Minibinder variants against a bacterial YqgE/AlgH family protein

Target, the YqgE/AlgH family protein: MRASSSETSSGSDSLAGSLLLAHPSLKEATFRRTAILLSNHDAEGAMGVVLNRPMRRVLSELGGDFALGPLAKVPLFCGGPVEPRQLLLCAWRPHTDQDGFKLFFGVSPEKATELVGEADVHLRAFLGYAGWTGGQLESELARETWVVSDLVPDLLTQTADEGLWRHVLGGIDPHWKLMAGEPDEPSRN

Starting minibinder, 85 residues: GPPSYLYLIIENSNGVEIEHEYDANAQLTPKRDDDGDPILVVSDKDGNVLRSFAIEDLVLAVKVSYPGEEPVNILDYIQEEVRKL

Here is the predicted structure of the unmutated complex.
Amino acid sequence: MRASSSETSSGSDSLAGSLLLAHPSLKEATFRRTAILLSNHDAEGAMGVVLNRPMRRVLSELGGDFALGPLAKVPLFCGGPVEPRQLLLCAWRPHTDQDGFKLFFGVSPEKATELVGEADVHLRAFLGYAGWTGGQLESELARETWVVSDLVPDLLTQTADEGLWRHVLGGIDPHWKLMAGEPDEPSRN
Amino acid sequence: GPPSYLYLIIENSNGVEIEHEYDANAQLTPKRDDDGDPILVVSDKDGNVLRSFAIEDLVLAVKVSYPGEEPVNILDYIQEEVRKL
Repeated sequence: MRASSSETSSGSDSLAGSLLLAHPSLKEATFRRTAILLSNHDAEGAMGVVLNRPMRRVLSELGGDFALGPLAKVPLFCGGPVEPRQLLLCAWRPHTDQDGFKLFFGVSPEKATELVGEADVHLRAFLGYAGWTGGQLESELARETWVVSDLVPDLLTQTADEGLWRHVLGGIDPHWKLMAGEPDEPSRN
Repeated sequence: GPPSYLYLIIENSNGVEIEHEYDANAQLTPKRDDDGDPILVVSDKDGNVLRSFAIEDLVLAVKVSYPGEEPVNILDYIQEEVRKL
């Protein structure tokens, strides 16, 4: 069978709302074993937050308006290397009568206060974000730097560290499950 | 006083909704990109482009909301305006 090299028609394919999972071979320390949730993707670039780099701190530790109040216990995550002091409040609400989630990216504190009171809503605070310039994400996808995934139903009930990355990769394809969840070798030097 | 924000909510067929917050004076303009595909351009009150969004087959709804108001789905309006271009 002859695989013919032909150009596919270009389309406006946005990956907003998808997960980018670092390919296991990515060794760069900033993004190694990360799961990134994209908030937007267009001709000018893309933006997202790293979901699985917890800071093990809460929002009240930033002080100011967050020191006391309804958002004080919101967990902090390192969202990425861009603007590492920029705070992004994000929330996830599962749909009640169908599959999926509503994602709230970068909501105001007022909106976050409304959301934090809802029993099924998960709220997280991110410091910094991941960013791509125009064409950059597409180039990285062509080099297979990232594995693209839809959101998984148990995204927020898994561990919030590298275990999340292994879990999502392992669920996509038996091939990735083998690479992502390979049994640990005994410690060696 | 007037509202401070508007919210742009994009609903995709994979069950994902994404809400974006803009200044209430932001302007939303349907256009075609260089390939002729529909986009929605968000600009500030002075016309500076803030962001553009691809309006693909996966998009089920594009809703605009002001605080305290019900969201209004403008997807059909966007598609109609693009057809005129």

The site includes two stretches of target strand, L38 to D42 and F101 to F105, along with nearby loops and the helical residues E110 and K111. All structures and binding outcomes here are computed, and none is measured. Each design is made from, and compared with, the best one so far, called the parent. The starting binder has no reliable placement on the target.

Design 1. Given E19K+D33S+D37L, the variant is expected to fall short of the parent in binding the target. The swaps remove acids from binder strands 2, 3 and 4. Neither version is placed with confidence, so contacts cannot say which swap is responsible.

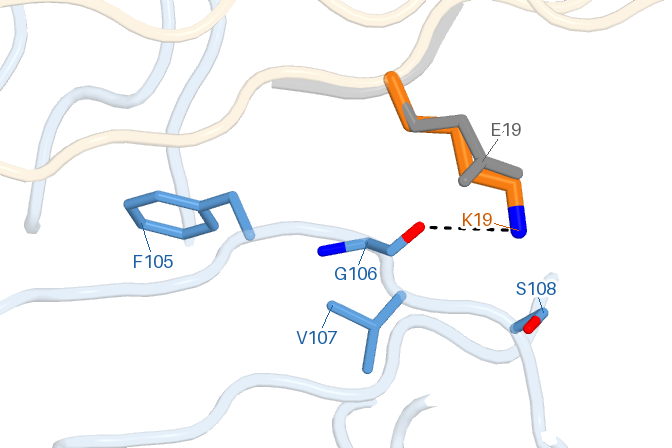
E19K near target F105 to S108, with the parent laid onto the variant's pose, the old side chain in gray, the new in orange and target residues in blue. Throughout, dashed lines are the polar contacts of just the one model drawn; the text follows the consensus of the predictions, so the two can differ.

Design 2. Swap E17D, predicted affinity: down. This strand 2 side chain keeps its charge and shortens by one methylene. Reach may matter here, but there is no dependable pose to check that against.

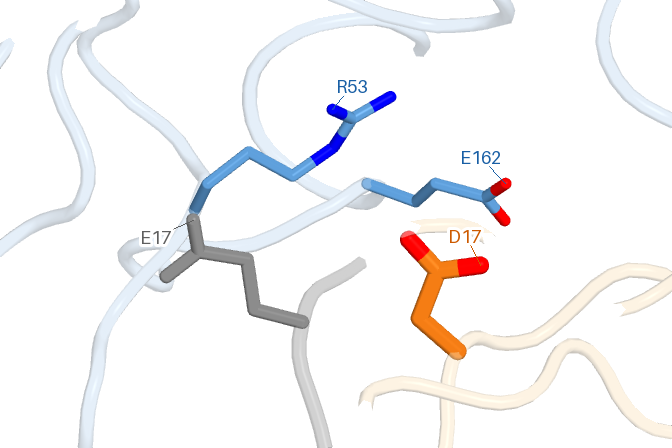
E17D with target R53 and E162, the parent laid onto the variant's pose.

Design 3. If E21N is built into the binder, the target is predicted to find it a looser partner. A shorter, neutral amide replaces an acid on strand 2. The placement remains uncertain, leaving the loss unexplained.

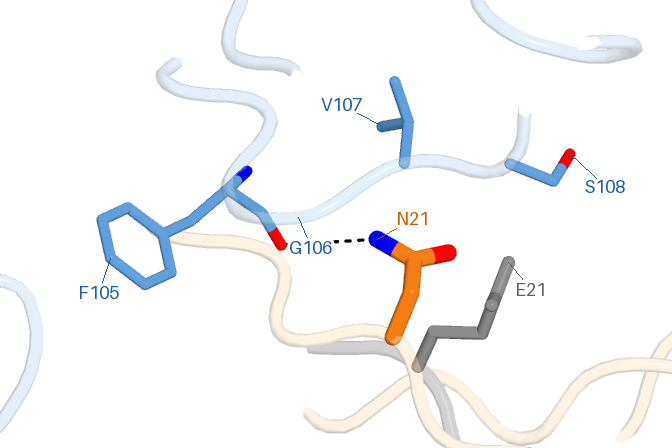
E21N with target F105, G106, V107 and S108.

Design 4. For the I18T variant, the modelled strength of binding shrinks. Threonine keeps the branched shape that suits strand 2 but is smaller and more polar. Lost hydrophobic surface is a possible cause, though neither binder docks reliably. The start remains the parent.

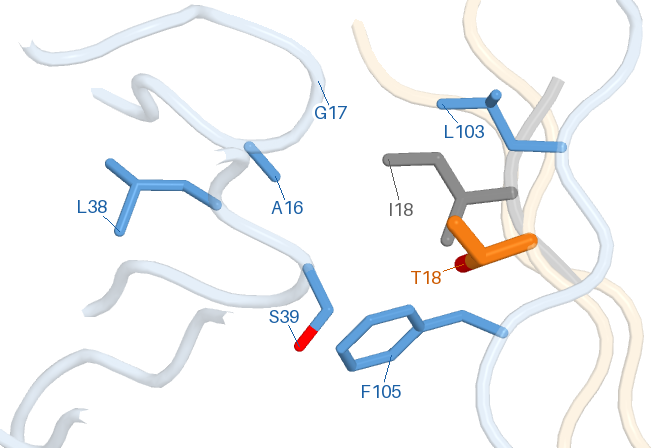
I18T with target A16, G17, L38, S39, L103 and F105.

Design 5. Given D33S, the variant is expected to surpass the parent in binding by a wide margin. The binder now takes a well-defined pose, in which S33 on strand 3 only grazes target A43 and E44. So light a contact suggests that the benefit comes from removing a negative charge near target E44. Design 1 contains the same swap, so one or both of its companions there apparently cancel the gain. D33S is carried forward.

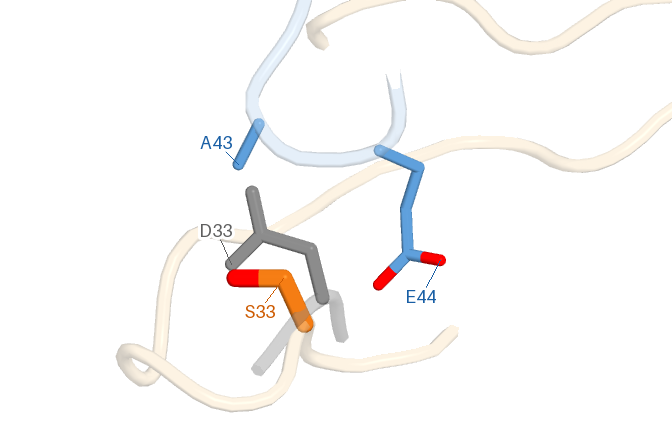
D33S with target A43 and E44, the parent laid onto the variant's pose.

Design 6. Swap E19F, predicted affinity: sharply down. In the parent, E19 on strand 2 lies against target K102 and F104, forms a salt bridge to that lysine, and pairs its backbone with target L103 and F105. With phenylalanine, the binder no longer has a trustworthy pose. The ring cannot form the salt bridge, which may help hold the paired strands in register.

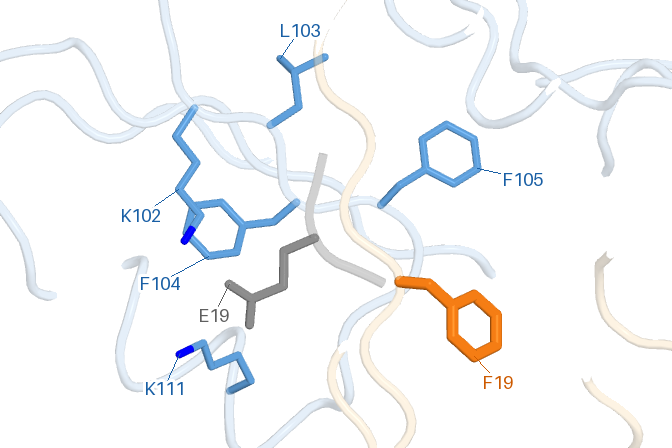
E19F with target K102 to F105 and K111, the variant laid onto the parent's pose.

Design 7. If E19W+H20M+S52T goes into the binder, the target is expected to find it a much looser partner. Binder W19 retains the packing and backbone pairing but gives up the salt bridge to target K102. Next to it, M20 stays against target F105 and loses the histidine's hydrogen bond to the target S39 backbone. On strand 5, T52 contacts target D42 but lacks the serine's backbone bond to target N40. The pose also shifts. No single swap can be blamed, although the missing salt bridge echoes design 6.

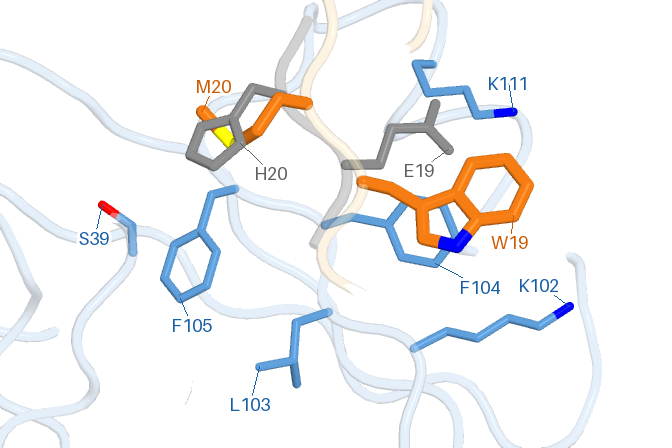
E19W and H20M with target S39, K102 to F105 and K111.

Design 8. For the D34K variant, the computed strength of binding stays about the same. Binder D34 sits in a loop and makes no lasting contact, and the lysine merely brushes target E44. The charges are complementary, but perhaps meet too fleetingly to matter. The parent is unchanged.

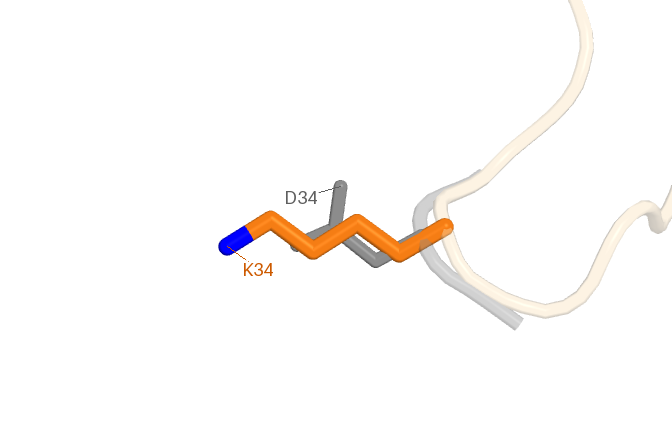
D34K, with no target residue close enough to be drawn.

Design 9. Given S4K+D34K+E56D, the variant is expected to bind more tightly than the parent. All three swaps lie in binder loops. K4 forms a salt bridge with target E110, where serine had no stable contact. K34 now rests on target A43 and makes a backbone hydrogen bond to target E44. Position 56 trades packing against target G11 for glancing contact with target S12 to S14. Elsewhere, binder G15 gains hydrogen bonds to target H95 and F101, while binder N12 and N14 lose theirs to target A16 and D150. The new salt bridge is a plausible contributor, but only D34K has been tried alone, with no clear effect. All three swaps are carried forward.

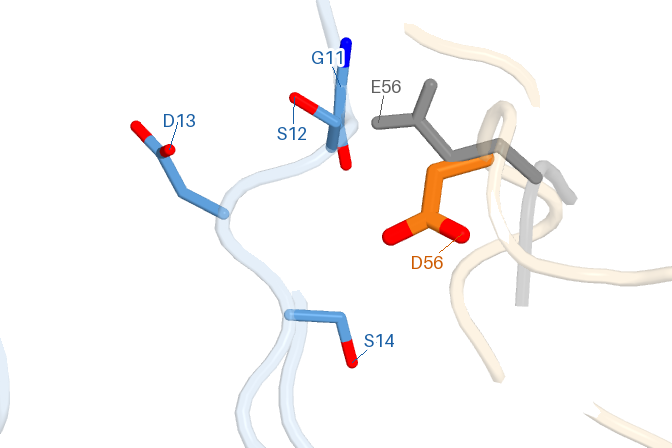
E56D with target G11 to S14, the parent laid onto the variant's pose.

Design 10. Swaps K4R+F53Y+A54K, predicted affinity: far down. Binder R4 is still positive but does not hold the salt bridge to target E110. On strand 5, Y53 remains against target N40 and loses the backbone bond to target D42. Binder K54 keeps the alanine's contact with that aspartate and also reaches target S12 and S14. The added contacts seem not to repay the lost ones, though the three effects cannot be separated.

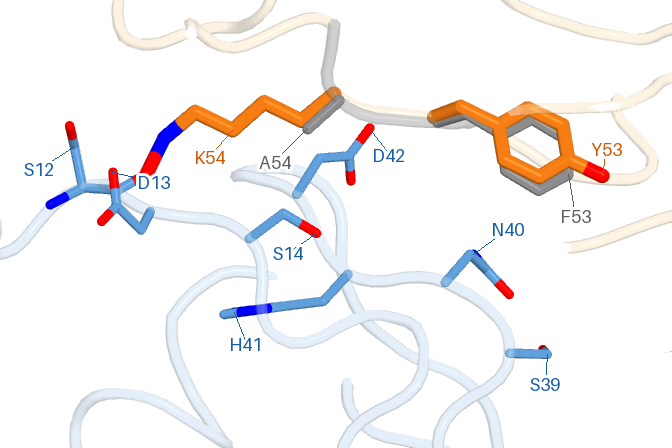
A54K and F53Y with target S12 to S14 and S39 to D42.

Design 11. If H20A+D35Y+A54I is introduced, the binder is predicted to become a far weaker partner. In the parent, H20 skims target S39 and F105, loop residue D35 leans on target A43, and A54 sits against target D42. The variant cannot be placed reliably. Both designs that enlarge position 54 fare badly, which hints at limited room, but each carries other swaps.

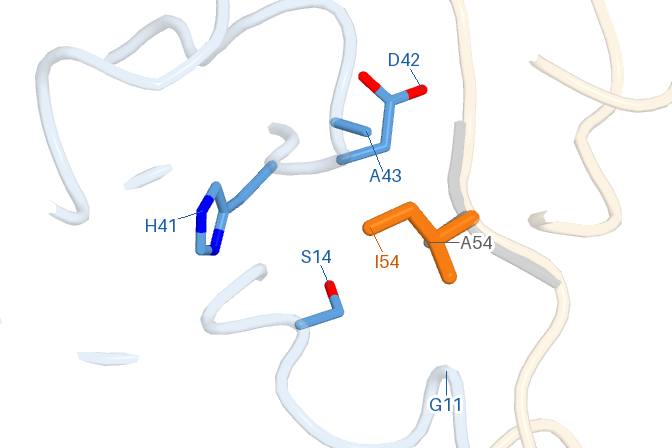
A54I with target G11, S14 and H41 to A43, the variant laid onto the parent's pose.

Design 12. For the I18V variant, the modelled strength of binding drops steeply. Binder I18 touches both A16 and L103 of the target, whereas valine, one carbon smaller, reaches only the leucine. Binder V16 also loses target L103, and binder K34 loses target A43 and E44. Together with I18T, this suggests that the full hydrophobic bulk of isoleucine helps seat strand 2.

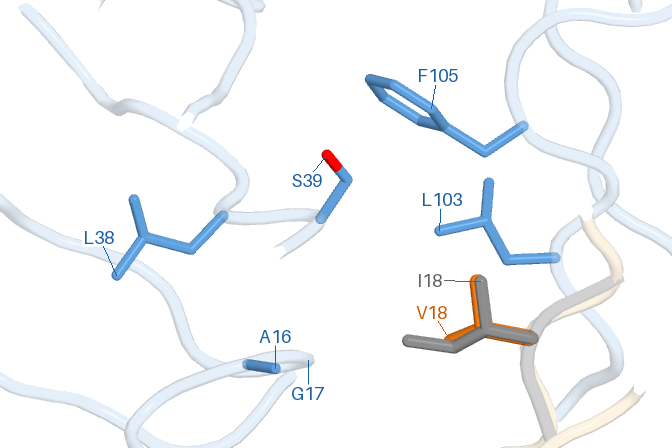
I18V with target A16, G17, L38, S39, L103 and F105.

Design 13. Given N12Y, the variant is expected to outdo the parent in binding the target. On strand 1, N12 hardly reaches target A16, while the tyrosine settles against it. A broad ring probably covers the alanine's methyl group better than a small polar amide can. N12Y is carried forward.

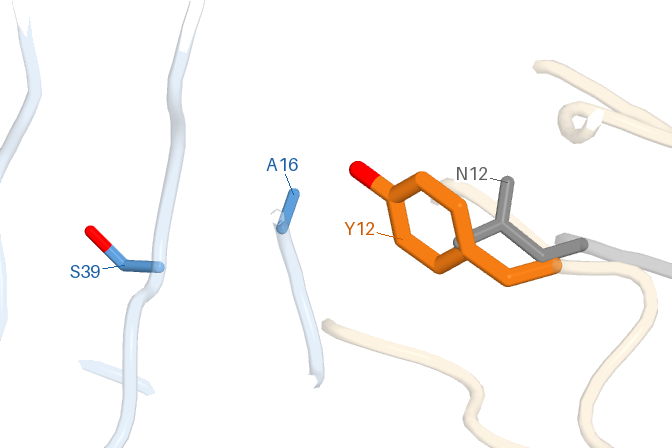
N12Y with target A16 and S39.

Design 14. Swap R51K, predicted affinity: about level. Either side chain extends from strand 5 to lie against target N40 and M47, and lysine adds a hydrogen bond to target S39 with no evident benefit. The packing that these two long, positive residues share may be what counts. The parent keeps R51.

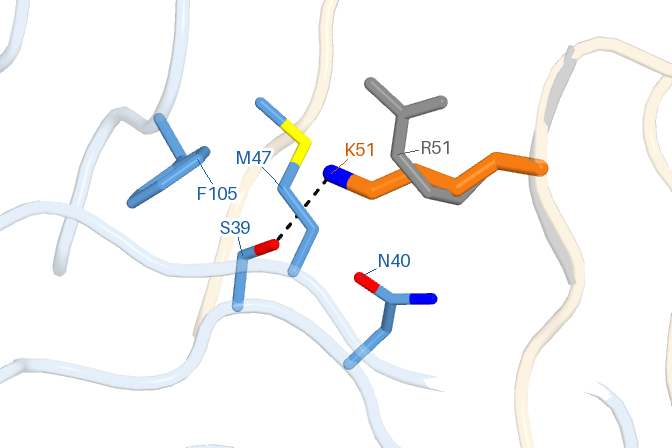
R51K with target S39, N40, M47 and F105.

Design 15. If Y7R is built in, the target is predicted to find the binder a looser partner. Y7 on strand 1 lies against target K111, whereas arginine brings a positive charge close to target K102 and K111. Binder E21 gains contact with target K111, but binder K4 and Y5 lose their bonds to target E110, and binder V16 leaves target L151. Repulsion from the two lysines is the likely cause, and Y7 stays.

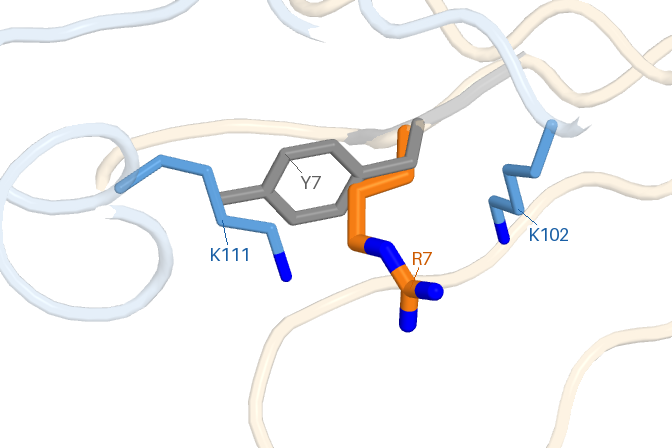
Y7R with target K102 and K111.

The best overall is design 13, which carries S4K+N12Y+D33S+D34K+E56D. Its interface is modelled with confidence, and it is predicted to bind far better than the start.

Final sequence: GPPKYLYLIIEYSNGVEIEHEYDANAQLTPKRSKDGDPILVVSDKDGNVLRSFAIDDLVLAVKVSYPGEEPVNILDYIQEEVRKL

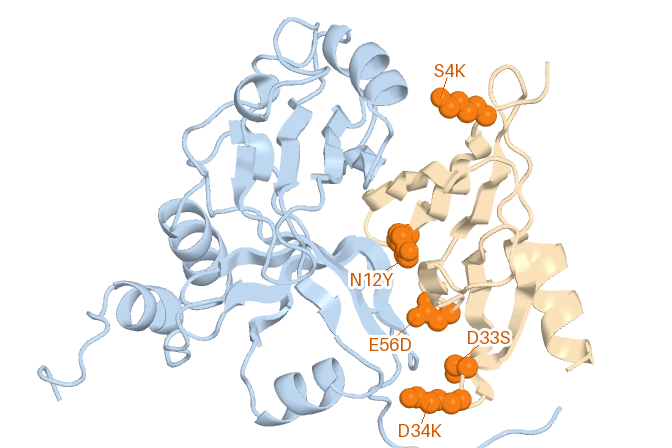
The whole final complex, with the target in pale blue, the binder in pale orange and the side chains that differ from the start as orange spheres.

For this target, the predictions favor a binder strand that pairs backbone to backbone with target F101, L103 and F105, here through binder G15, E17 and E19. They favor glutamates along that strand: E17 and E19 form salt bridges to target K102, E19 also reaches target K111, and E21 hydrogen bonds to target S108. Hydrophobic V16 and I18 cover target L103. On the neighboring binder strand, tyrosines at 7 and 12 suit target K111 and A16. Binder K4 and Y5 engage target E110, although the lysine's benefit is never isolated.

A second patch sets binder R51 to A54 against target N40, D42 and M47, with binder K34 and D35 resting on target A43. Position 51 accepts arginine or lysine, and a small neutral serine is strongly preferred to aspartate at 33, near target E44. Keeping S52, F53 and A54 is the cautious choice, since they are changed only in combined swaps. The predictions argue against an aromatic in place of E19, shorter side chains at 17, 18 or 21, and a positive charge at 7 facing the target's lysines.